User: The target is a MADF domain-containing protein from Macrosiphum euphorbiae.

Target sequence: MDWSDKRCIQLIHLYQEHPILWDPTNFEYKLNKKKFDVWCAIAKDMNAEVVDIRKKMESLLTSFRRERQREGTTSGMGKDEVYHSQWFGFQSMQFLNDKFKPRKTKNTETTSTKDVSITIV

Starting minibinder: GDEDDDKSVEELVERFIEEAEDELEQAVYEIIEQAEKERKEFMYFIIYDIAEDYIDELYNVLSEKELEKFDKLFKETLEERIEEGIKEYEEEQ

A model of the two together, with the target as the first chain:
């Protein structure tokens, strides 16, 4: 399967059109069969294998998370040092910003035992 | 923190596997309803979907290496638990 930037953007737009796949407030978000049927419909629209579609979307999500982190890490610097993503999918995936926002925490540093205490908020 | 990071990821996987118990049970029932030919592909999608939710919560908390380890171990554990649940269901029939 050849994944040009144009085909990747097509996949991103199809994914966006189906909130069941990415919006936890969707009333069917927990229904695995319905999600799977939507993935199959996207694959049919793109004339591609459904497993290839799912793998590509995971790769796109991973890249987006990384680009968001890189931009966030530099956002407090002077303007000459701020990282601005040039990754082709970054603008198309902005609809996911509320999904990926860090939870508000009082302080991620907790009173730890020997094990890492992870604050899940 | 800075020591036993690998042990900490393993403990986090254990906690989130327990937290996902209802999702695992639902996954087992939905997979059993599928034609046998489609079960493996469907299970793959369920595992990726469940793992994605936890990755979304953890990617700003864990380092990139820790997140990669979590993702791999969590998905492997989900697969094991789903296969065990299917086997238990089939033995009760």

Model: All structures and outcomes here are computed by a structural model, so they are plausible but untested by measurement.

User: Real talk, is combining E30M, F45Y, I55T and D56Y bad news for binding?

Model: Yes, predicted binding suffers badly, and no reliable pose emerges. In the starting binder, E30 on helix 1 hydrogen-bonds to target N32. On helix 2, F45 nestles among target F36, W39, V50, V51 and R54, I55 rests against target R65, and D56 forms salt bridges with target R65 and K99. No single substitution can be blamed.

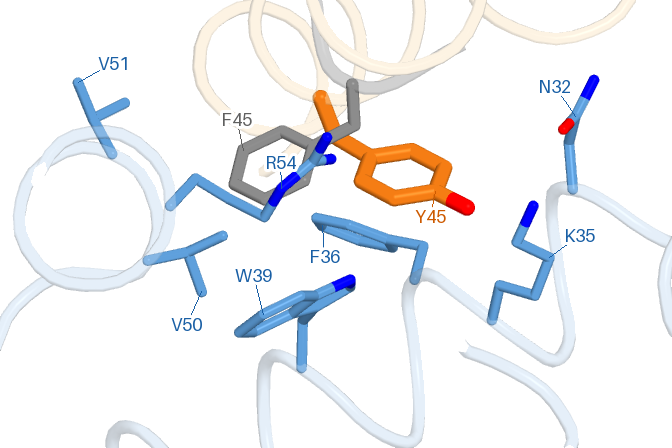
F45Y near target F36, W39, V50 and V51, with the old side chain gray, the new one orange and target residues blue. Dashes in these pictures mark polar contacts in a single prediction; some don't hold up in repeat predictions, and the text doesn't count them.

User: Would A27R make the binder better?

Model: Probably not; it looks far worse, with no dependable pose. A27, on helix 1, only grazes target N32. A long, positive arginine may be hard to fit beside this lysine-rich stretch of the target.

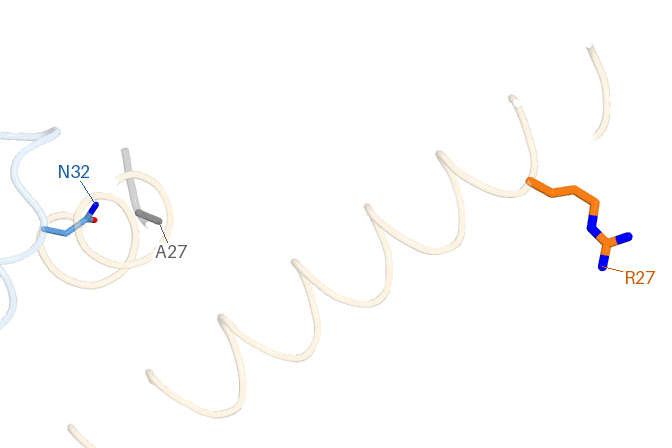
A27R laid onto the earlier pose, with target N32.

User: Would F16D be considered an affinity-maturing change?

Model: No, it sharply erodes predicted affinity and leaves the pose uncertain. F16, on helix 1, has no lasting target contact, so the interface doesn't explain this. The ring may support the binder's own fold.

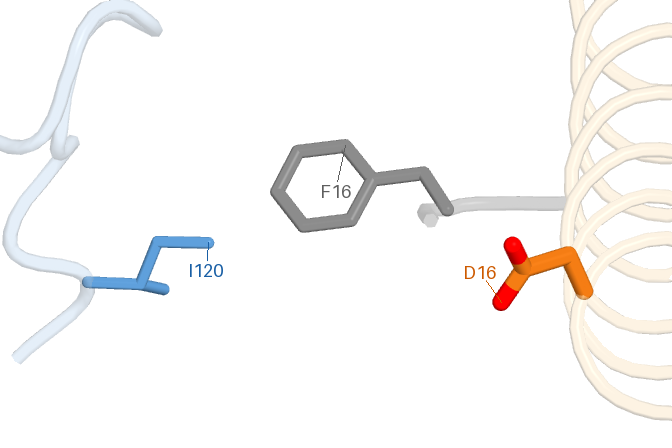
F16D laid onto the earlier pose, with target I120.

User: Would F16S disrupt binding to the target?

Model: Yes, modelled binding is severely disrupted, again without a trustworthy pose. Serine is uncharged, which suggests that losing the large hydrophobic ring is enough to do harm.

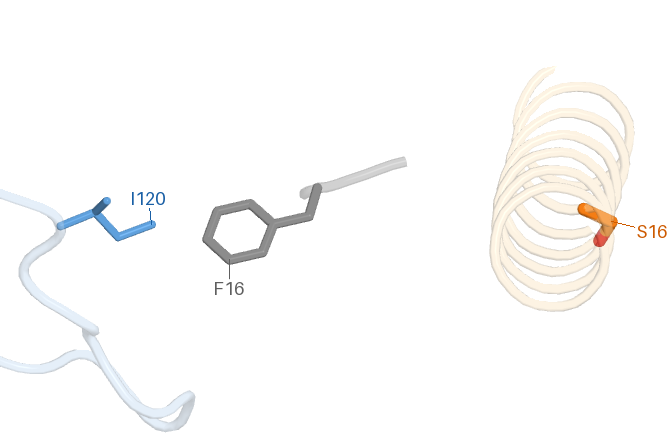
F16S laid onto the earlier pose, with target I120.

User: Would you be able to tell me whether D56G damages the interface?

Model: No, predicted binding holds. Glycine gives up the salt bridges to target R65 and K99, but the pose shifts and binder E52 pairs with R65, possibly compensating. With no gain, the starting design remains the current lead.

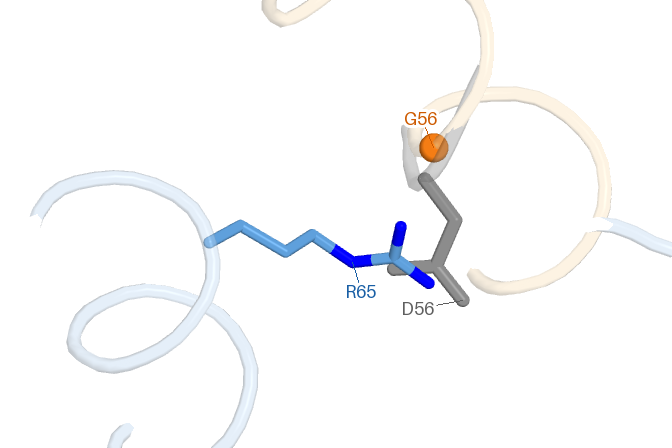
D56G with target R65, the old binder laid onto the new pose.

User: What is your best estimate of whether F16L, Q34D, F45M and V61A together strengthen, weaken or preserve binding?

Model: They weaken it greatly, by this estimate, and the model cannot place the binder with confidence. In the binder's loops, Q34 lies against target K33 and V61 brushes target I118. Losing the rings at 16 and 45 could hurt both fold and interface, but the effects can't be separated.

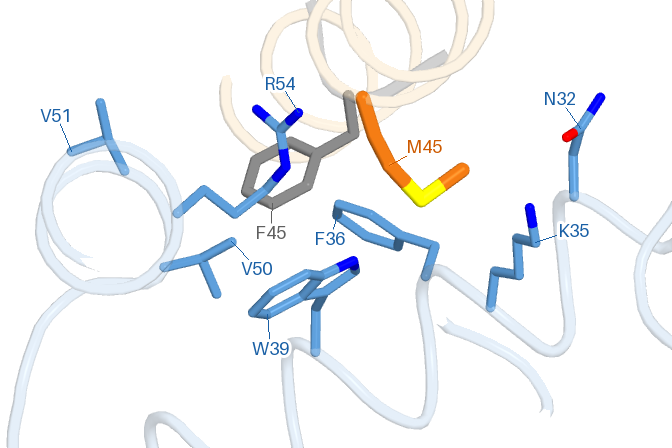
F45M with target F36, W39, V50 and V51.

User: Real talk, is E41N bad news for binding?

Model: Yes, predicted binding suffers. E41, on helix 2, lies against target F36, V50 and V51, whereas the shorter asparagine reaches only F36. Glutamate's extra length probably helps cover this hydrophobic patch.

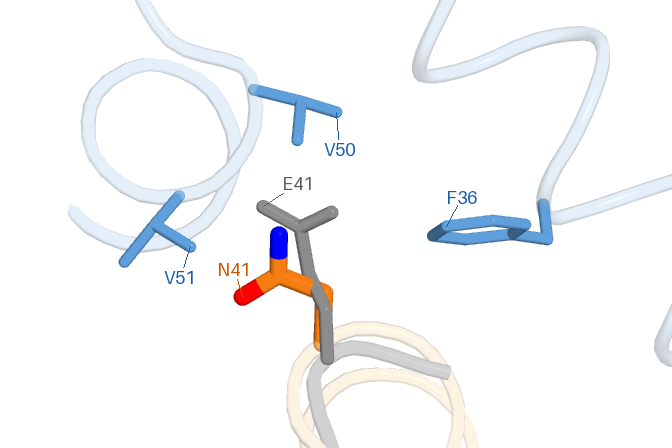
E41N with target F36, V50 and V51.

User: Would Y48K make the binder better?

Model: Probably not; it looks much worse, and no convincing pose forms. Y48, on helix 2, leans on target R54 and E58. Lysine could in principle pair with E58, but it removes the ring and brings a positive charge near R54, which may be the problem.

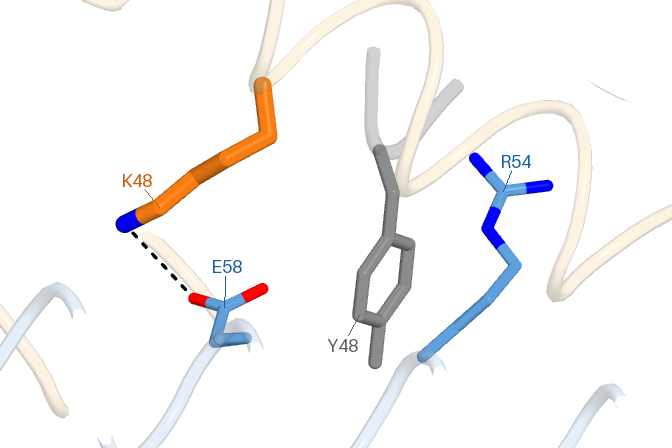
Y48K with target R54 and E58.

User: Would F42L count as affinity maturation?

Model: No, it erodes predicted affinity. F42, on helix 2, spans target N32, K33 and F36, while leucine keeps only F36. Binder E23, Q26 and E30 also lose polar contacts with target K30 and N32, so the broad ring may help seat helix 1.

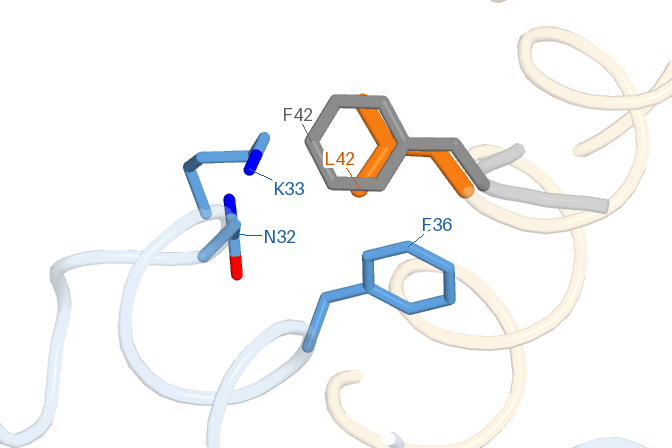
F42L with target N32, K33 and F36.

User: Would E23K, E30Q, F42Q and E52A together disrupt binding?

Model: Yes, modelled binding is heavily disrupted and the binder docks differently. On helix 1, position 23 loses its salt bridge to target K30, and position 30 its hydrogen bonds to target N32. On helix 2, Q42 hardly reaches target F36, and A52 cannot keep the salt bridge to target R54. Removing three acids probably suits this basic surface poorly, though none is isolated.

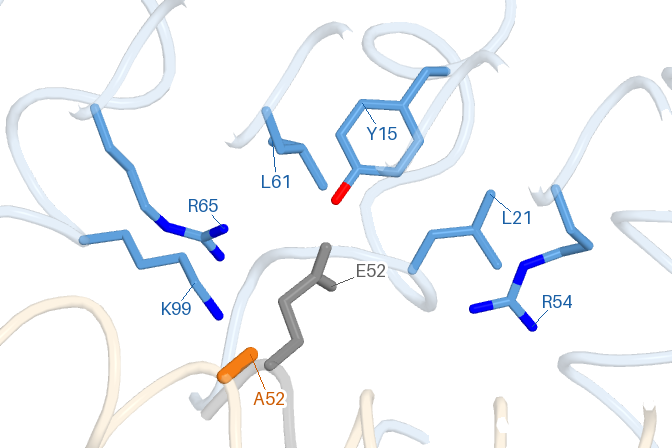
E52A with target R54, L61, R65 and K99.

User: Can you tell me whether E30D damages the interface?

Model: No, it likely benefits binding, and this design becomes the current lead. E30 hydrogen-bonds to both the side chain and backbone of target N32, while aspartate keeps only the side-chain bond. Binder Q26 also loses its bond to target K30's backbone. These losses don't explain the gain, though the shorter acid may fit with less strain.

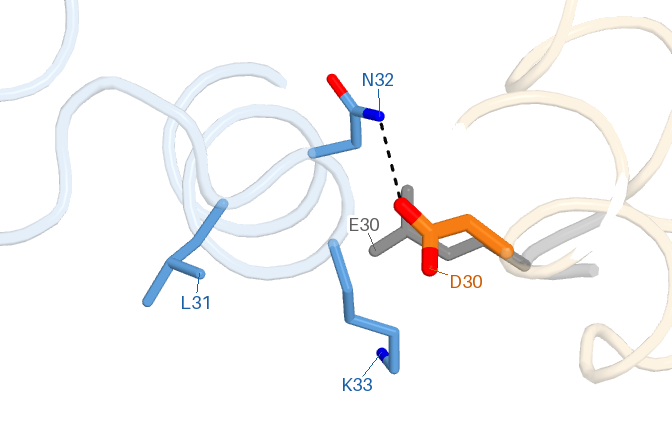
E30D with target L31, N32 and K33.

User: By your best estimate, do F16Y, E19R, F45H and E52D strengthen, weaken or preserve binding?

Model: They weaken it substantially, by this estimate. Helix 1 positions 16 and 19 make no steady target contact before or after. In the shifted pose, the more polar H45 contacts target N32, K35 and F36, abandoning W39, V50, V51 and R54. D52 trades target R54 for R65 and sits near the like-charged target E58. Either change could contribute.

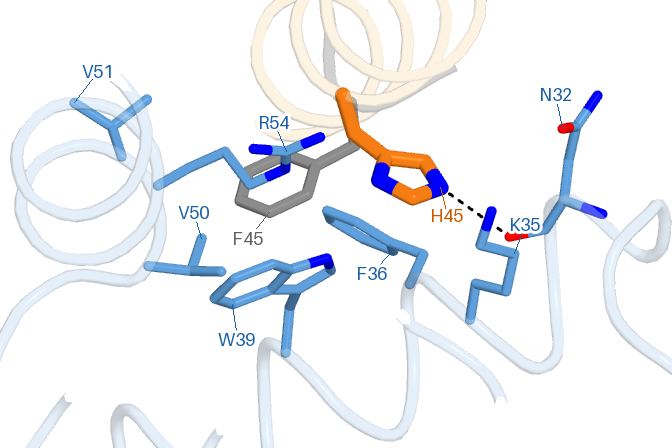
F45H with target N32, K35, F36, W39, V50 and V51.

User: Real talk, is the set D5E, D30R, Y48L and N60S bad news?

Model: Yes, predicted binding drops steeply and the pose shifts. Position 5, on helix 1, loses a faint touch with target V121, and loop position 60 loses a hydrogen bond to target Q69. L48 keeps target R54 and E58 but loses K55, which Y48 reaches in the current lead. R30 still bonds to target N32, yet puts positive charge near target lysines. The cause remains unresolved.

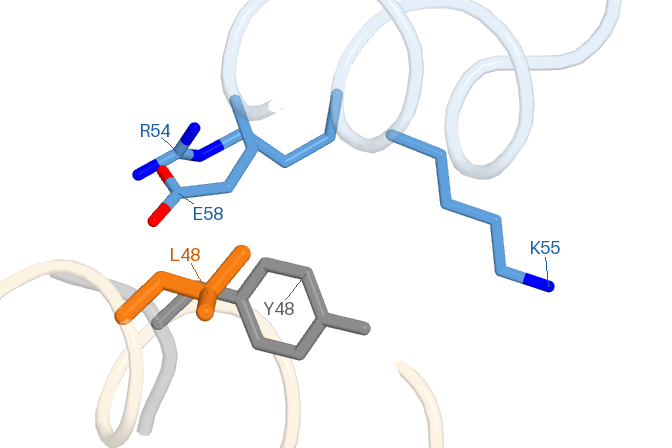
Y48L with target R54, K55 and E58.

User: Would Y48T alone make the binder better?

Model: Probably not; it looks worse. Threonine still meets target R54 and E58 but not K55, and binder E41 slips off target F36. In this setting, the smaller side chain seems to cover too little surface.

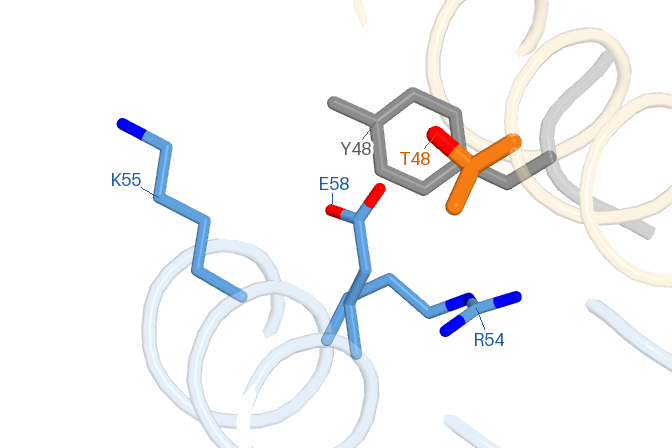
Y48T with target R54, K55 and E58.

User: Would E23W be an affinity-maturing change?

Model: No, it erodes predicted affinity. Tryptophan replaces the salt bridge to target K30 with packing against it and a hydrogen bond to target N32. The pose shifts, and binder F45 loses target V50 and V51, which may outweigh the new contacts.

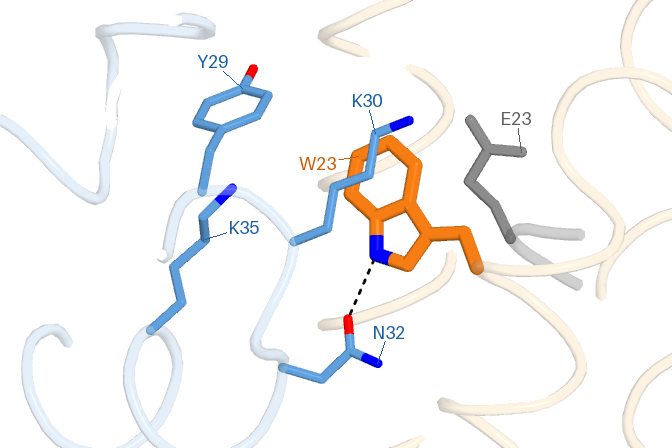
E23W with target Y29, K30, N32 and K35.

User: Would Y48T, D53Y, I55L and E57I together disrupt binding?

Model: No, they enhance predicted binding, and all four enter the current lead. All lie on helix 2. D53 hydrogen-bonds to target Y29, whereas Y53 lays its ring against both P24 and Y29. L55 keeps the contact with target R65, I57 gives up a salt bridge to target R103, and T48 again loses target K55. As the pose shifts, binder Y44 gains target R54 and a hydrogen bond to E58, and binder D49 pairs with R54. Since Y48T alone looks worse, its companions apparently offset or alter its effect, but none earns individual credit.

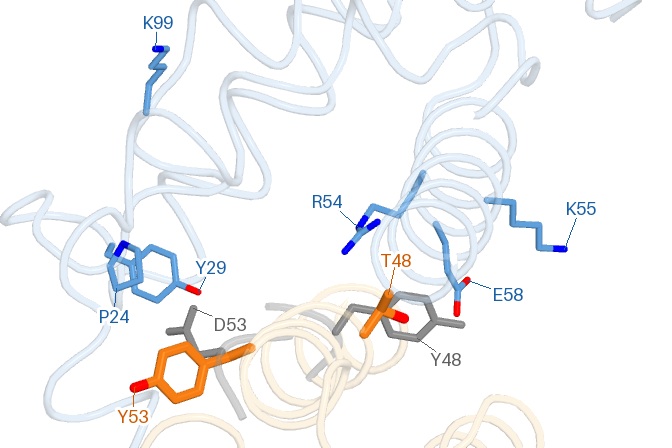
Y48T and D53Y with target P24, Y29, R54, K55 and E58.

User: Could you tell me whether E23W damages the interface in this design?

Model: No, binding likely holds, so the current lead keeps E23. The salt bridge to target K30 goes, but tryptophan lies against target Y29 and K30 and hydrogen-bonds to N32 and K30's backbone. This time binder F45 keeps its contacts, which may explain the difference.

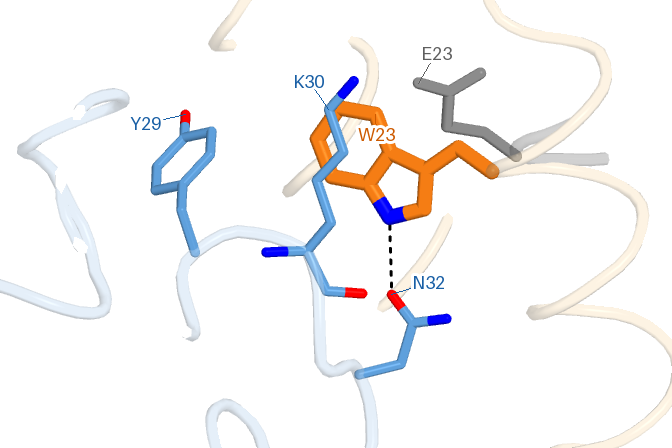
E23W with target Y29, K30 and N32.

User: Does Y59E strengthen, weaken or preserve binding, by your best estimate?

Model: It weakens binding greatly, by this estimate. Y59, at the end of helix 2, rests against target R65, R68 and Q69, hydrogen-bonding to the last two. Glutamate keeps these neighbours and forms a salt bridge with R68, but the pose shifts and binder E41 loses target F36. The contacts hardly explain such a drop; perhaps charge cannot replace a broad ring lying along the arginines.

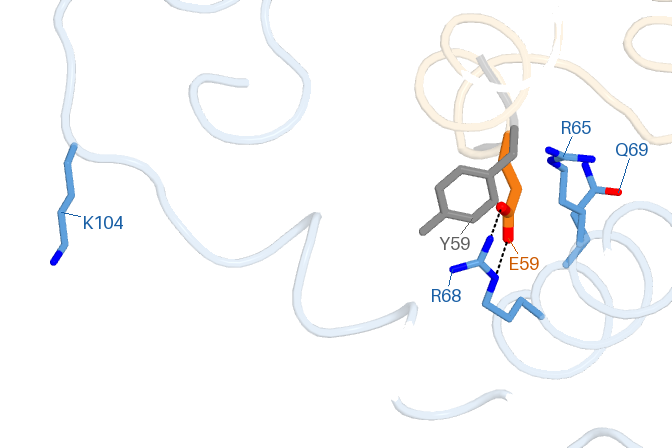
Y59E with target R65, R68 and Q69.

User: Real talk, is E11V bad news for binding?

Model: No, the prediction is neutral news, and the substitution isn't kept. Neither residue at this helix 1 position steadily touches the target. Binder Y53 loses contact with target Y29, at no apparent cost.

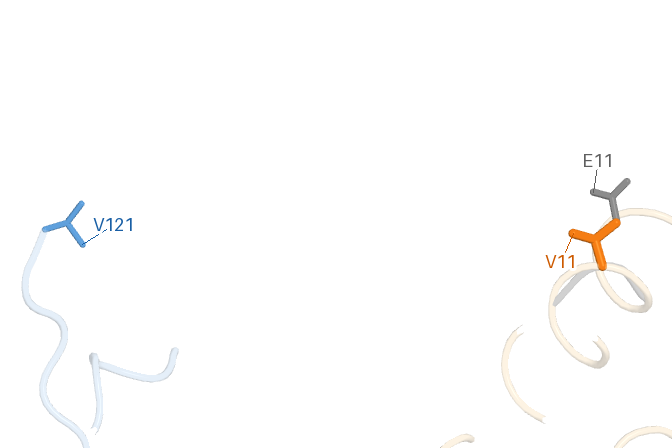
E11V with target V121.

User: Which design is best overall, and what does this target want?

Model: The best carries E30D, Y48T, D53Y, I55L and E57I. It is predicted to bind far better than the start, with a confidently modelled interface.

Final sequence: GDEDDDKSVEELVERFIEEAEDELEQAVYDIIEQAEKERKEFMYFIITDIAEYYLDILYNVLSEKELEKFDKLFKETLEERIEEGIKEYEEEQ

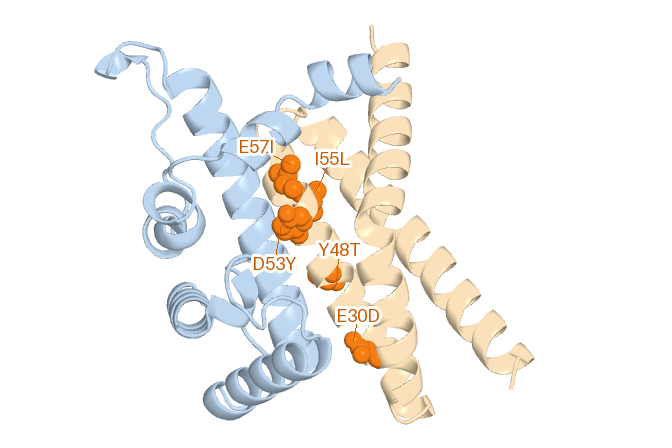
The final complex, with the target pale blue, the binder pale orange and side chains that differ from the start as orange spheres.

The predictions favor an interface carried by binder helix 2, with aromatic rings at F42 against target N32, K33 and F36, at F45 in the patch around target F36, W39, V50 and V51, and at Y59 along target R65 and R68. The evidence for F45 comes only from its contacts and from grouped substitutions. Position 41 prefers glutamate to the shorter asparagine, and position 30 prefers aspartate to glutamate beside target N32.

Binder acids E23, D49, E52 and D56 meet target K30, K35, R54 and R65, although the salt bridges at 23 and 56 can be replaceable. T48 is favored only in the company of Y53, L55 and I57. The predictions argue against arginine at 27, lysine at 48, trading the rings at 42 or 59 for leucine or glutamate respectively, and small polar residues at 16, where phenylalanine seems to matter without steadily touching the target.